# Design review: a minibinder for an iron-sulfur cluster assembly accessory protein

The starting design was a 79-residue minibinder that laid four strands against its target, an iron-sulfur cluster assembly accessory protein from Eubacteriales.

Target sequence: MLEVTEIAAQKVKEVMVSQNQENSYLRLYIAGFGCGGPNFGMALDESKTAEDDVYEAHGITVVVEKNLAPYLEGAVLNYVESEYGSGFQLKTPNQPDCSGGCSSCGS

Starting binder: SNYYYFFNFDIFRLKDYMLEIILQEQGGELYILVTLFRRRGGKWELEKSFRYKYDKKKESFKDIIKYYKKEFKKFVLKQ

A model of the two together, with the target as the first chain:
């Protein structure tokens, strides 16, 4: 199950307001796959379907396609400060133990 | 644990298309993620997405947004 911190949810609402998308859902998607796993993105989407898992957190609704949900199991969306400014942090669990196998991903 | 950082979300909607530009950081590197969605059957479907390394010394993020917004408008209006 994806967890969203209170501060992250508040910042998502701020983005929704700035984009005139106050009634949208936060959609997490996979833009592609690399050797280190999926490359995630986030978007504002006003729609959802039966193919989505739906999560409620701190006044926002997050949607993820069911086939992508396993990659986000145990993940945490937070909002943090960095040297590049404030931004969202998506922390995902390590993949299943494949220490030897992970070195050969893509092969 | 794996960490993905997202700074700046820029979303542009025109007709049945939506363009998103995200500044990301992963593993100490900066990237530009560009994603194009198309609305079909009441749903936004991912049409195309690509990511490339971003060198902030060569080009500002504001200029990148201006470029992709212009190309997006040209693309959509040509359809």
């Amino acid at each position: 199950m994806l967890e969203v911190t209170e501060i992250a949810a508040q910042k998502v609402k701020e983005v929704m307001v700035s984009q005139n998308q106050e009634n949208s859902y936060l959609r997490l998607y996979i833009a592609g796959f690399g050797c280190g796993g999926p490359n995630f993105g986030m978007a504002l989407d006003e729609s959802k379907t039966a193919e989505d898992d739906v999560y409620e957190a701190h006044g926002i609704t997050v949607v993820v396609e069911k086939n992508l949900a396993p990659y986000l199991e145990g993940a945490v969306l937070n909002y943090v400060e960095s040297e590049y400014g404030s931004g969202f942090q998506l922390k995902t669990p390590n993949q299943p133990d494949c220490s030897g196998g992970c070195s050969s991903c893509g092969s | 644990s794996n960490y993905y950082y997202f700074f700046n979300f820029d979303i542009f909607r025109l007709k049945d298309y939506m363009l998103e530009i995200i500044l990301q950081e992963q593993g100490g590197e900066l990237y530009i993620l560009v994603t194009l969605f198309r609305r079909r059957g009441g749903k936004w479907e991912l049409e195309k997405s690509f990511r490339y390394k971003y060198d902030k010394k060569k080009e500002s993020f504001k200029d990148i947004i201006k470029y992709y917004k212009k190309e997006f408008k040209k693309f959509v209006l040509k359809q």

The binder's first strand paired with a target strand, through backbone hydrogen bonds from binder Asn2, Tyr4 and Phe6 to target Thr92, Leu90 and Phe88. Binder Phe6 and Phe9 shared a hydrophobic patch formed by target Phe40, Met42 and Phe88. The other strands covered target Tyr29 and Ala31, while binder Arg13 and Arg39 formed salt bridges with target Glu46.

Every structure and binding outcome here came from computation rather than experiment. Each trial applied mutations to the reference, meaning the best binder up to that point.

## The paired strand and the hydrophobic patch

Trial 1 combined Phe7→Tyr, Ile11→Thr and Gly27→Arg, and predicted affinity rose. Binder Tyr7 still lay along the target loop around Tyr84, and its added hydroxyl allowed a hydrogen bond to target Ser82. Binder Thr11 traded packing against target Leu44 for a hydrogen bond to Gln19, while binder Arg27 made no lasting contact. Either new polar contact may have helped. All three mutations were carried forward.

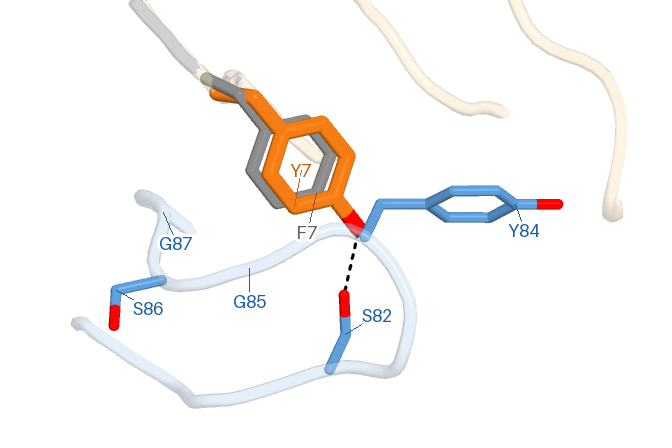
Binder Phe7→Tyr beside target Ser82 and Tyr84 through Gly87, with the old side chain gray, the new one orange and target residues blue. Dashes in these pictures mark polar contacts in a single prediction; the text goes by what most predictions agree on, which may be fewer bonds.

Trial 2, with Phe6→Tyr, Arg13→Lys and Arg51→Tyr, scored about level with the reference, which was retained. Binder Tyr6 kept a ring against target Phe40, Met42 and Phe88, and binder Lys13 preserved the salt bridge to target Glu46. These conservative changes probably maintained the chemistry that mattered. Binder Tyr51 gave up a hydrogen bond to target Asn39, with no evident net cost to the combination.

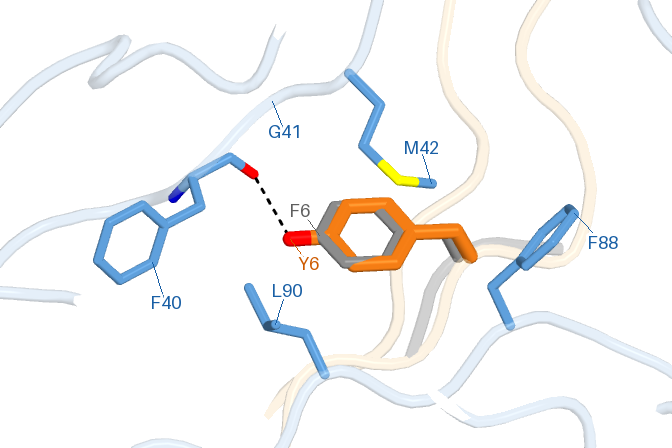
Binder Phe6→Tyr among target Phe40, Met42, Phe88 and Leu90.

In trial 3, Phe9→Gly and Leu46→Phe weakened the modelled interaction. Binder Phe9 had reached target Val15, Met42, Leu44 and Phe88, and its backbone had bonded to target Gln19. Glycine held none of these contacts. Since binder Phe46 still rested on target Tyr29, the likelier cause was the lost hydrophobic bulk at position 9, perhaps compounded by glycine's flexibility within a strand.

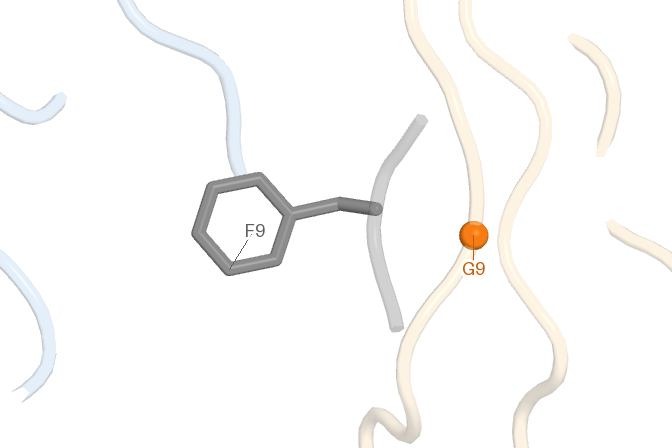
Binder Phe9→Gly, with the old binder overlaid on the new pose and no target residue near enough to draw.

Trial 4 introduced Phe6→Ile, Ile22→Val and Glu25→Phe, and predicted affinity fell sharply. Binder Ile6 kept the backbone pairing, but its side chain reached only target Met42, losing Phe40, Gly41 and Phe88. The shorter binder Val22 also withdrew from target Gly41, whereas binder Phe25 stayed against target Tyr84. Thinning the central packing from two positions at once plausibly explained the size of the loss.

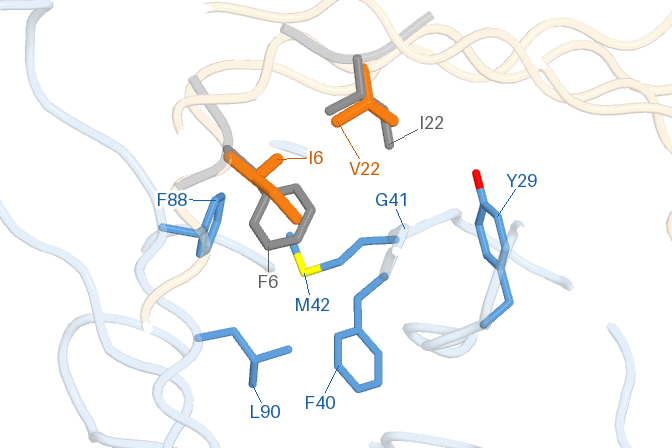
Binder Phe6→Ile and Ile22→Val near target Tyr29, Phe40, Gly41, Met42 and Phe88.

Tyr3→Ile, Tyr5→Asn and Phe9→Met left predicted affinity essentially unchanged in trial 5 and were not adopted. Binder Ile3 still met target Gln89 and Lys91, and binder Asn5 kept a hydrogen bond to target Gln89 while losing Val80. Binder Met9 lay against target Met42 and Ala43. Unlike glycine, a flexible hydrophobic side chain seemed an adequate substitute for this ring.

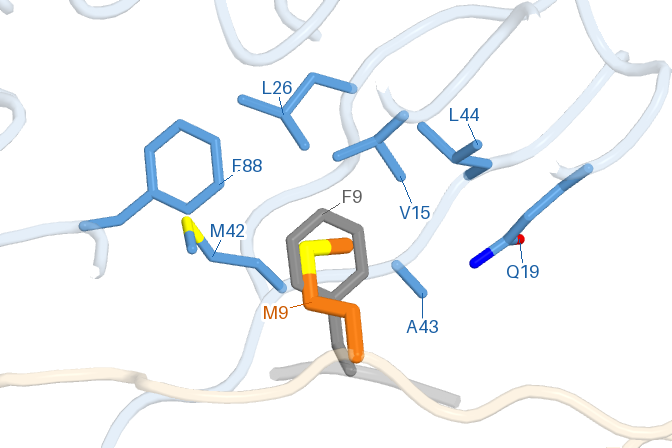
Binder Phe9→Met with target Val15, Gln19, Met42, Ala43, Leu44 and Phe88.

## The acidic edge and the central strands

Trial 6 tested Arg13→Gln, Met18→His and Leu33→Asn and scored far below the reference. Binder Gln13 lost both the salt bridge to target Glu46 and the hydrogen bond to the backbone of target Leu44. Lysine had kept both, suggesting that a long, positive side chain suited this site. However, binder Asn33 also left target Ala31, and binder His18 lost a marginal contact with target Leu44, so the cost may have been shared.

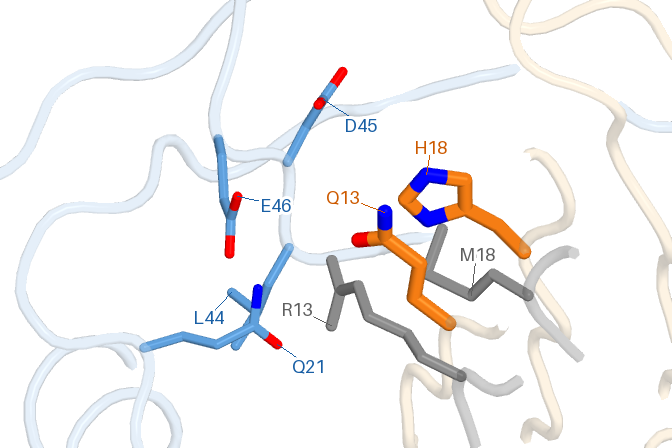
Binder Arg13→Gln and Met18→His near target Gln21, Leu44, Asp45 and Glu46.

With Tyr3→Gln, Phe6→Arg and Arg39→Tyr in trial 7, the modelled interaction became much weaker. Binder Arg6 bonded to the backbone of target Phe40 but no longer packed against that residue or Phe88. Binder Tyr39 lost the salt bridge to target Glu46 and the hydrogen bond to Ser47, and binder Gln3 lost target Gln89. Adding a charge to the hydrophobic patch and removing one from the acidic edge were probably both unfavorable.

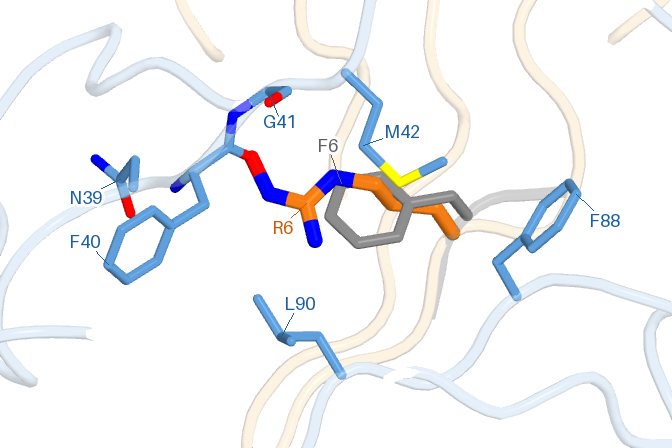
Binder Phe6→Arg beside target Phe40, Met42 and Phe88.

Trial 8 made Arg39→Tyr, Lys43→Asn and Trp44→Lys, and predicted affinity fell. Binder Tyr39 again only grazed target Glu46, and binder Asn43 loosened its contact with target Thr49. Binder Lys44 reached target Asp45 and the Leu44 backbone but gave up tryptophan's hydrogen bond to Glu46. The result was consistent with target Glu46 being a useful anchor, though no mutation was isolated.

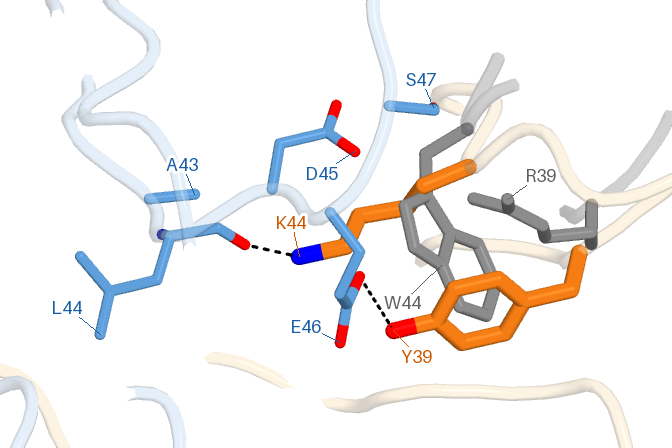
Binder Trp44→Lys and Arg39→Tyr along target Ala43 through Ser47.

Trial 9, combining Tyr5→Asn, Phe6→Ile and Glu20→Gln, scored below the reference. Binder Gln20 kept its hydrogen bond to target Tyr29 and added one to the backbone of target Met42. Binder Asn5 had already appeared in a neutral trial. Suspicion therefore fell on binder Ile6, whose branched side chain again failed to cover target Phe40 and Phe88.

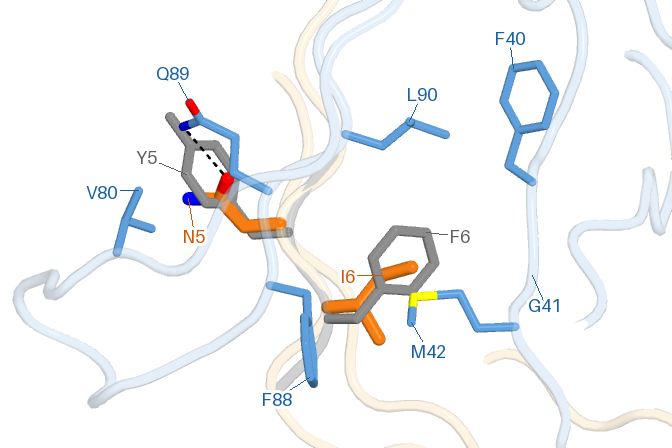
Binder Phe6→Ile and Tyr5→Asn with target Phe40, Met42, Val80, Phe88 and Gln89.

In trial 10, Glu20→Ala and Lys43→Arg strengthened the modelled interaction. Binder Arg43 kept target Thr49, reached Glu51 and formed a salt bridge with Glu65. Binder Ala20 surrendered a hydrogen bond to target Tyr29 and made only glancing contacts. Removing a carboxylate from the largely nonpolar surface around target Met42 and Ala43 may nevertheless have helped, because shielding a charge from water is costly. Both mutations entered the reference.

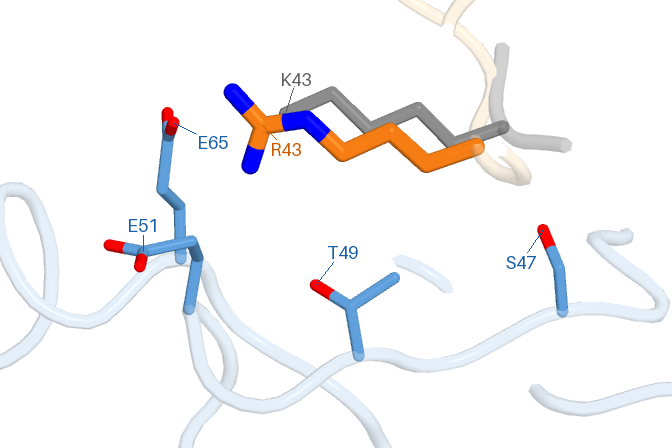
Binder Lys43→Arg near target Ser47, Thr49, Glu51 and Glu65.

## Polar contacts along the first strand and its terminus

Trial 11 brought together Tyr7→Phe, Asp10→Ser and Thr11→Asn, and predicted affinity dropped. Binder Phe7 lost its contact with target Ser82, including the hydrogen bond, and binder Ser10 lost aspartate's bond to target Gln19. Binder Asn11 preserved the bonds to target Gln19 and Leu44. Read alongside trial 1, this supported a role for the tyrosine hydroxyl, although position 11 changed on both occasions.

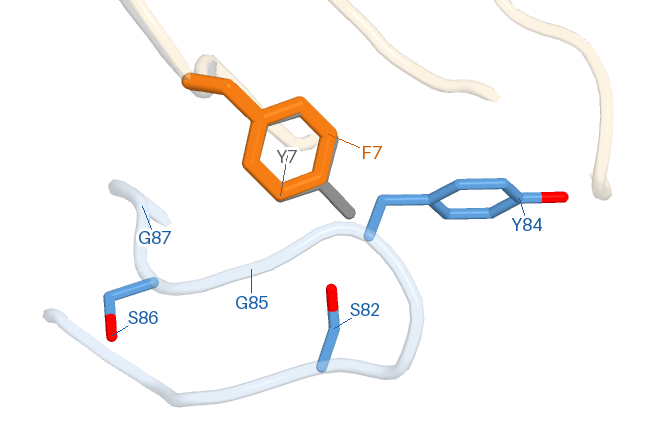
Binder Tyr7→Phe against target Ser82 and Tyr84 through Gly87.

Tyr4→Gln, Asp10→Lys and Leu46→Met scored above the reference in trial 12. Binder Gln4 kept the strand pairing and exchanged a hydrogen bond to the backbone of target Pro38 for bonds to target Asn39 and the Phe40 backbone. An amide, able to donate and accept, seemed well matched to these groups. Binder Lys10 now rested against target Gln19, and binder Met46 spanned target Tyr29 and Ala31. All three were kept, with their separate contributions unresolved.

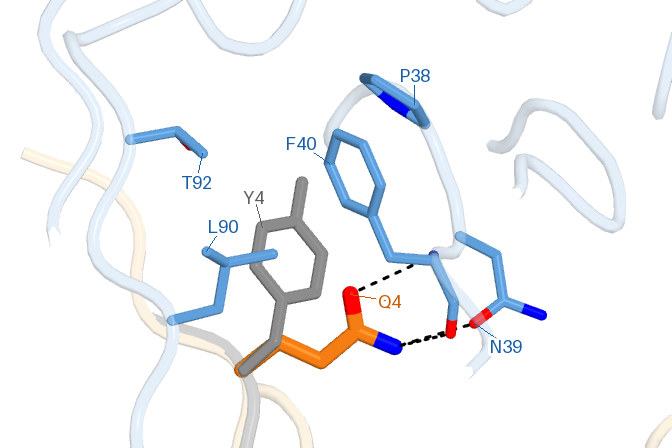
Binder Tyr4→Gln among target Pro38, Asn39, Phe40 and Leu90.

Trial 13 applied Ser1→Thr, Asn2→Gln and Tyr3→Ala, and the modelled interaction weakened. Binder Thr1 lost the packing against target Lys91 and the backbone hydrogen bond to Asn94, while binder Ala3 was too short to cover target Gln89 and Lys91. Binder Gln2 stayed paired with target Thr92 and found Gly36, which apparently did not compensate for the looser terminus.

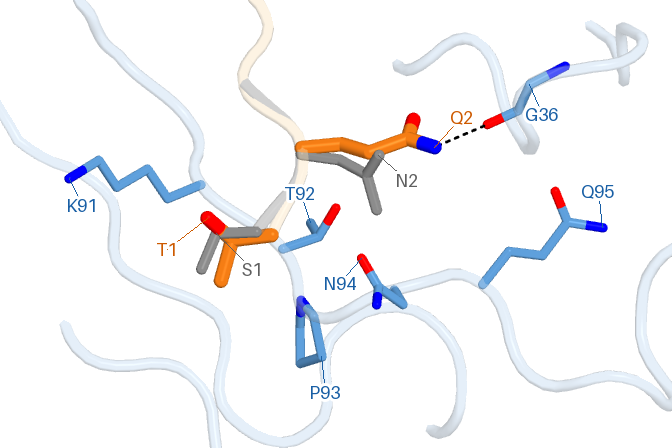
Binder Asn2→Gln and Ser1→Thr near target Gly36 and Lys91 through Gln95.

After Ser1→Arg, Ile22→Thr and Arg51→Lys in trial 14, predicted affinity fell steeply. All three positions were left with only faint contacts. Binder Arg1 lost its hold on target Lys91 and Asn94, binder Thr22 on target Gly41 and Met42, and binder Lys51 on target Asn39. The Asn39 bond had seemed dispensable in trial 2, which pointed toward the terminus or the smaller, more polar residue at position 22.

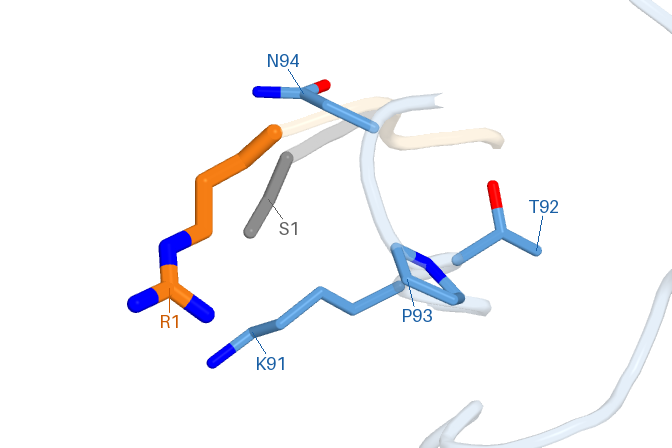
Binder Ser1→Arg beside target Lys91, Thr92, Pro93 and Asn94.

## The surface around target Tyr29, Phe40 and Met42

Trial 15 combined Thr11→Tyr, Ile22→Asp and Arg51→Tyr and scored far below the reference. Binder Asp22 replaced hydrophobic packing against target Gly41 and Met42 with a poorly engaged charge. Binder Tyr11 made contacts of its own, but its bulk may have disturbed nearby binder Phe9, which lost target Leu26, Leu44 and the bond to Gln19. Binder Tyr51 still lay against target Asn39.

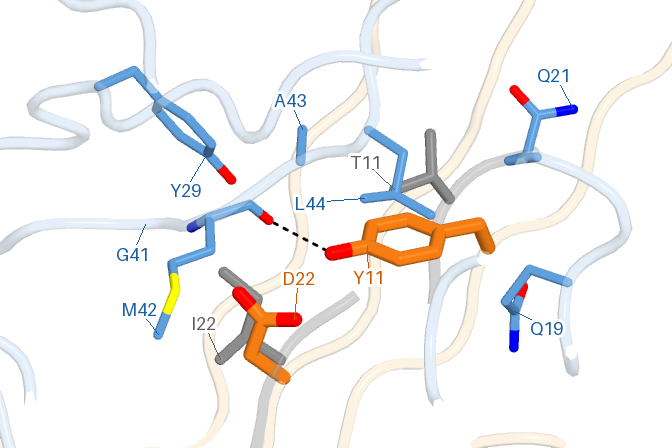
Binder Thr11→Tyr and Ile22→Asp with target Gln19, Tyr29 and Gly41 through Leu44.

In trial 16, Ala20→Glu and Phe37→Ile made the modelled interaction much weaker. The restored binder Glu20 pressed against target Tyr29, Met42 and Ala43 without recovering its earlier hydrogen bond, consistent with an unsatisfied, partly buried charge. Binder Ile37 lost target Tyr29 altogether. The salt bridges from binder Arg13 and Arg39 to target Glu46 also disappeared, so the disturbance extended beyond the mutated sites.

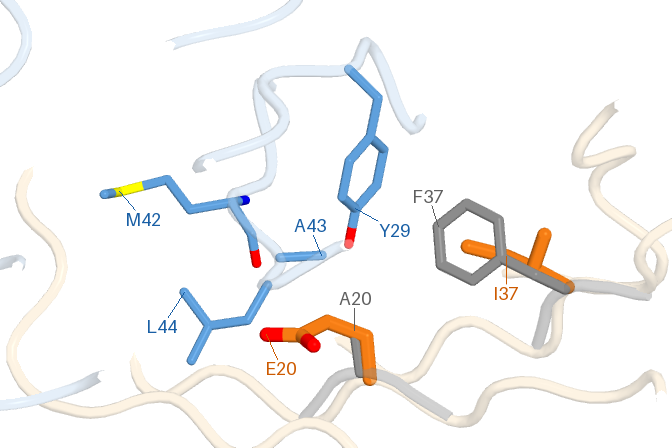
Binder Ala20→Glu and Phe37→Ile near target Tyr29, Met42, Ala43 and Leu44.

Trial 17 tested Tyr3→His, Phe6→Leu and Arg51→Leu, and predicted affinity declined. Binder His3 retained tyrosine's contacts, while binder Leu51 lost the hydrogen bond to target Asn39. Binder Leu6, like isoleucine before it, packed against target Met42 but not Phe40 or Phe88. Hydrophobicity alone appeared insufficient to replace the broad, flat ring.

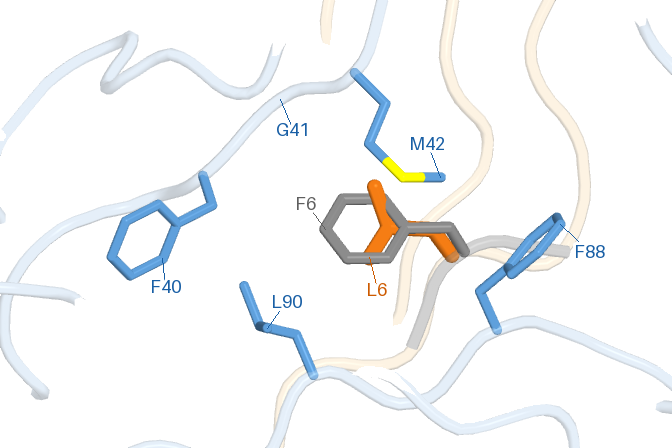
Binder Phe6→Leu among target Phe40, Met42 and Phe88.

The trial 18 design, carrying Gln4→Pro, Lys10→Arg and Phe61→Trp, scored below the reference. Binder Pro4 kept a backbone bond to target Leu90 but lost the contacts with Asn39 and Phe40. Binder Ser1 and Asn2 also lost backbone bonds to the target, suggesting that proline frayed the end of the strand. Binder Arg10 still met target Gln19, and position 61, in the binder's helix, made no persistent target contact before or after.

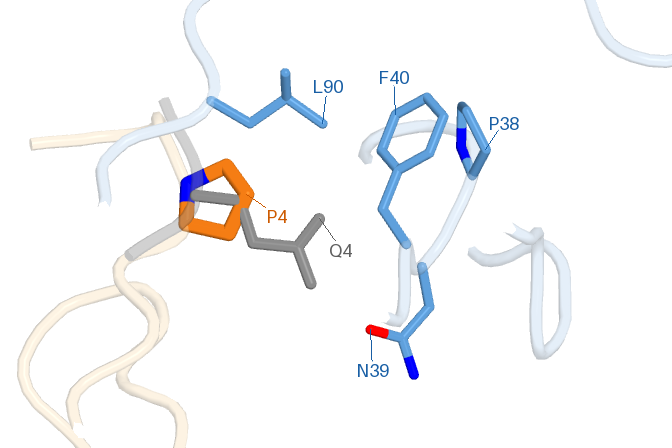
Binder Gln4→Pro beside target Pro38, Asn39, Phe40 and Leu90.

Trial 19 paired Phe6→Met with Ser49→Arg, and the modelled interaction weakened. Binder Met6 lay against target Gly41 and Met42 but lost the packing with Phe40 and Phe88. Binder Arg49 gained packing and a hydrogen bond at target Ala31, while binder Arg13 lost its bonds to target Gln21 and Leu44. The missing ring was again a plausible cause.

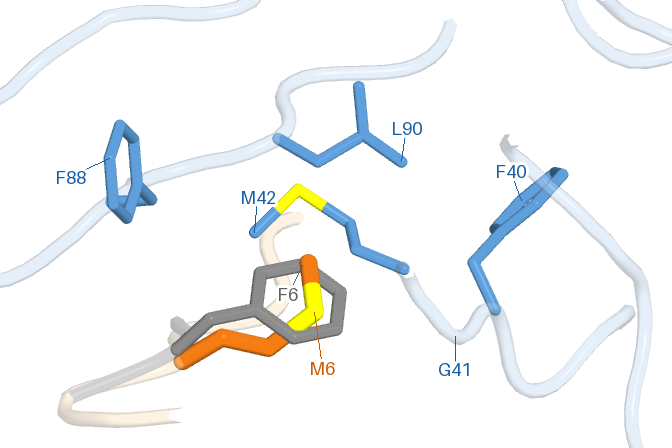
Binder Phe6→Met with target Phe40, Gly41, Met42 and Phe88.

## The interface as a whole

The best design came from trial 12, and its predicted affinity was far above that of the start. It carried Tyr4→Gln, Phe7→Tyr, Asp10→Lys, Ile11→Thr, Glu20→Ala, Gly27→Arg, Lys43→Arg and Leu46→Met.

Final binder: SNYQYFYNFKTFRLKDYMLAIILQEQRGELYILVTLFRRRGGRWEMEKSFRYKYDKKKESFKDIIKYYKKEFKKFVLKQ

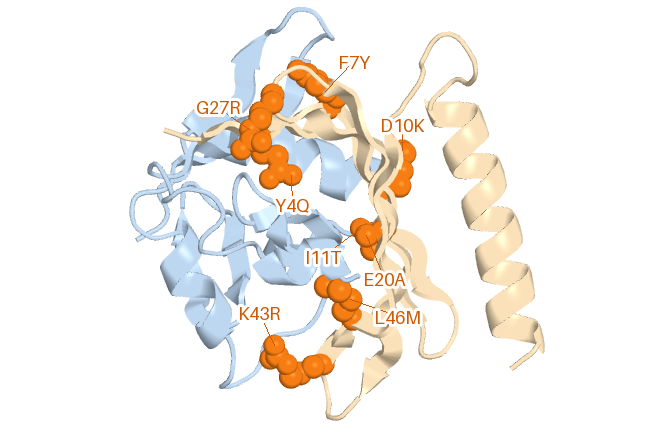
The final complex, with the target pale blue, the binder pale orange and side chains that differ from the start as orange spheres.

Because mutations always came in groups, preferences at single positions remained inferences. The predictions favored a binder strand paired with target Phe88, Leu90 and Thr92, supported by hydrophobic packing around target Met42. On the binder, that meant an aromatic ring at position 6, a substantial hydrophobic side chain such as Phe or Met at 9, Ile at 22 and a small, uncharged residue at 20.

Around this center, they favored binder Gln4 bonding to target Asn39 and Phe40, binder Tyr7 bonding to target Ser82, and binder Phe37 and Met46 covering target Tyr29. Long, positive side chains suited binder positions 13 and 39, facing target Glu46, and position 43, facing target Asp52 and Glu65.

The predictions disfavored designs with a nonaromatic residue at binder position 6, a smaller or polar residue at 22, glutamate at 20, proline at 4 or glycine at 9. They also went against designs that loosened the binder's N-terminus or gave up its salt bridges to target Glu46.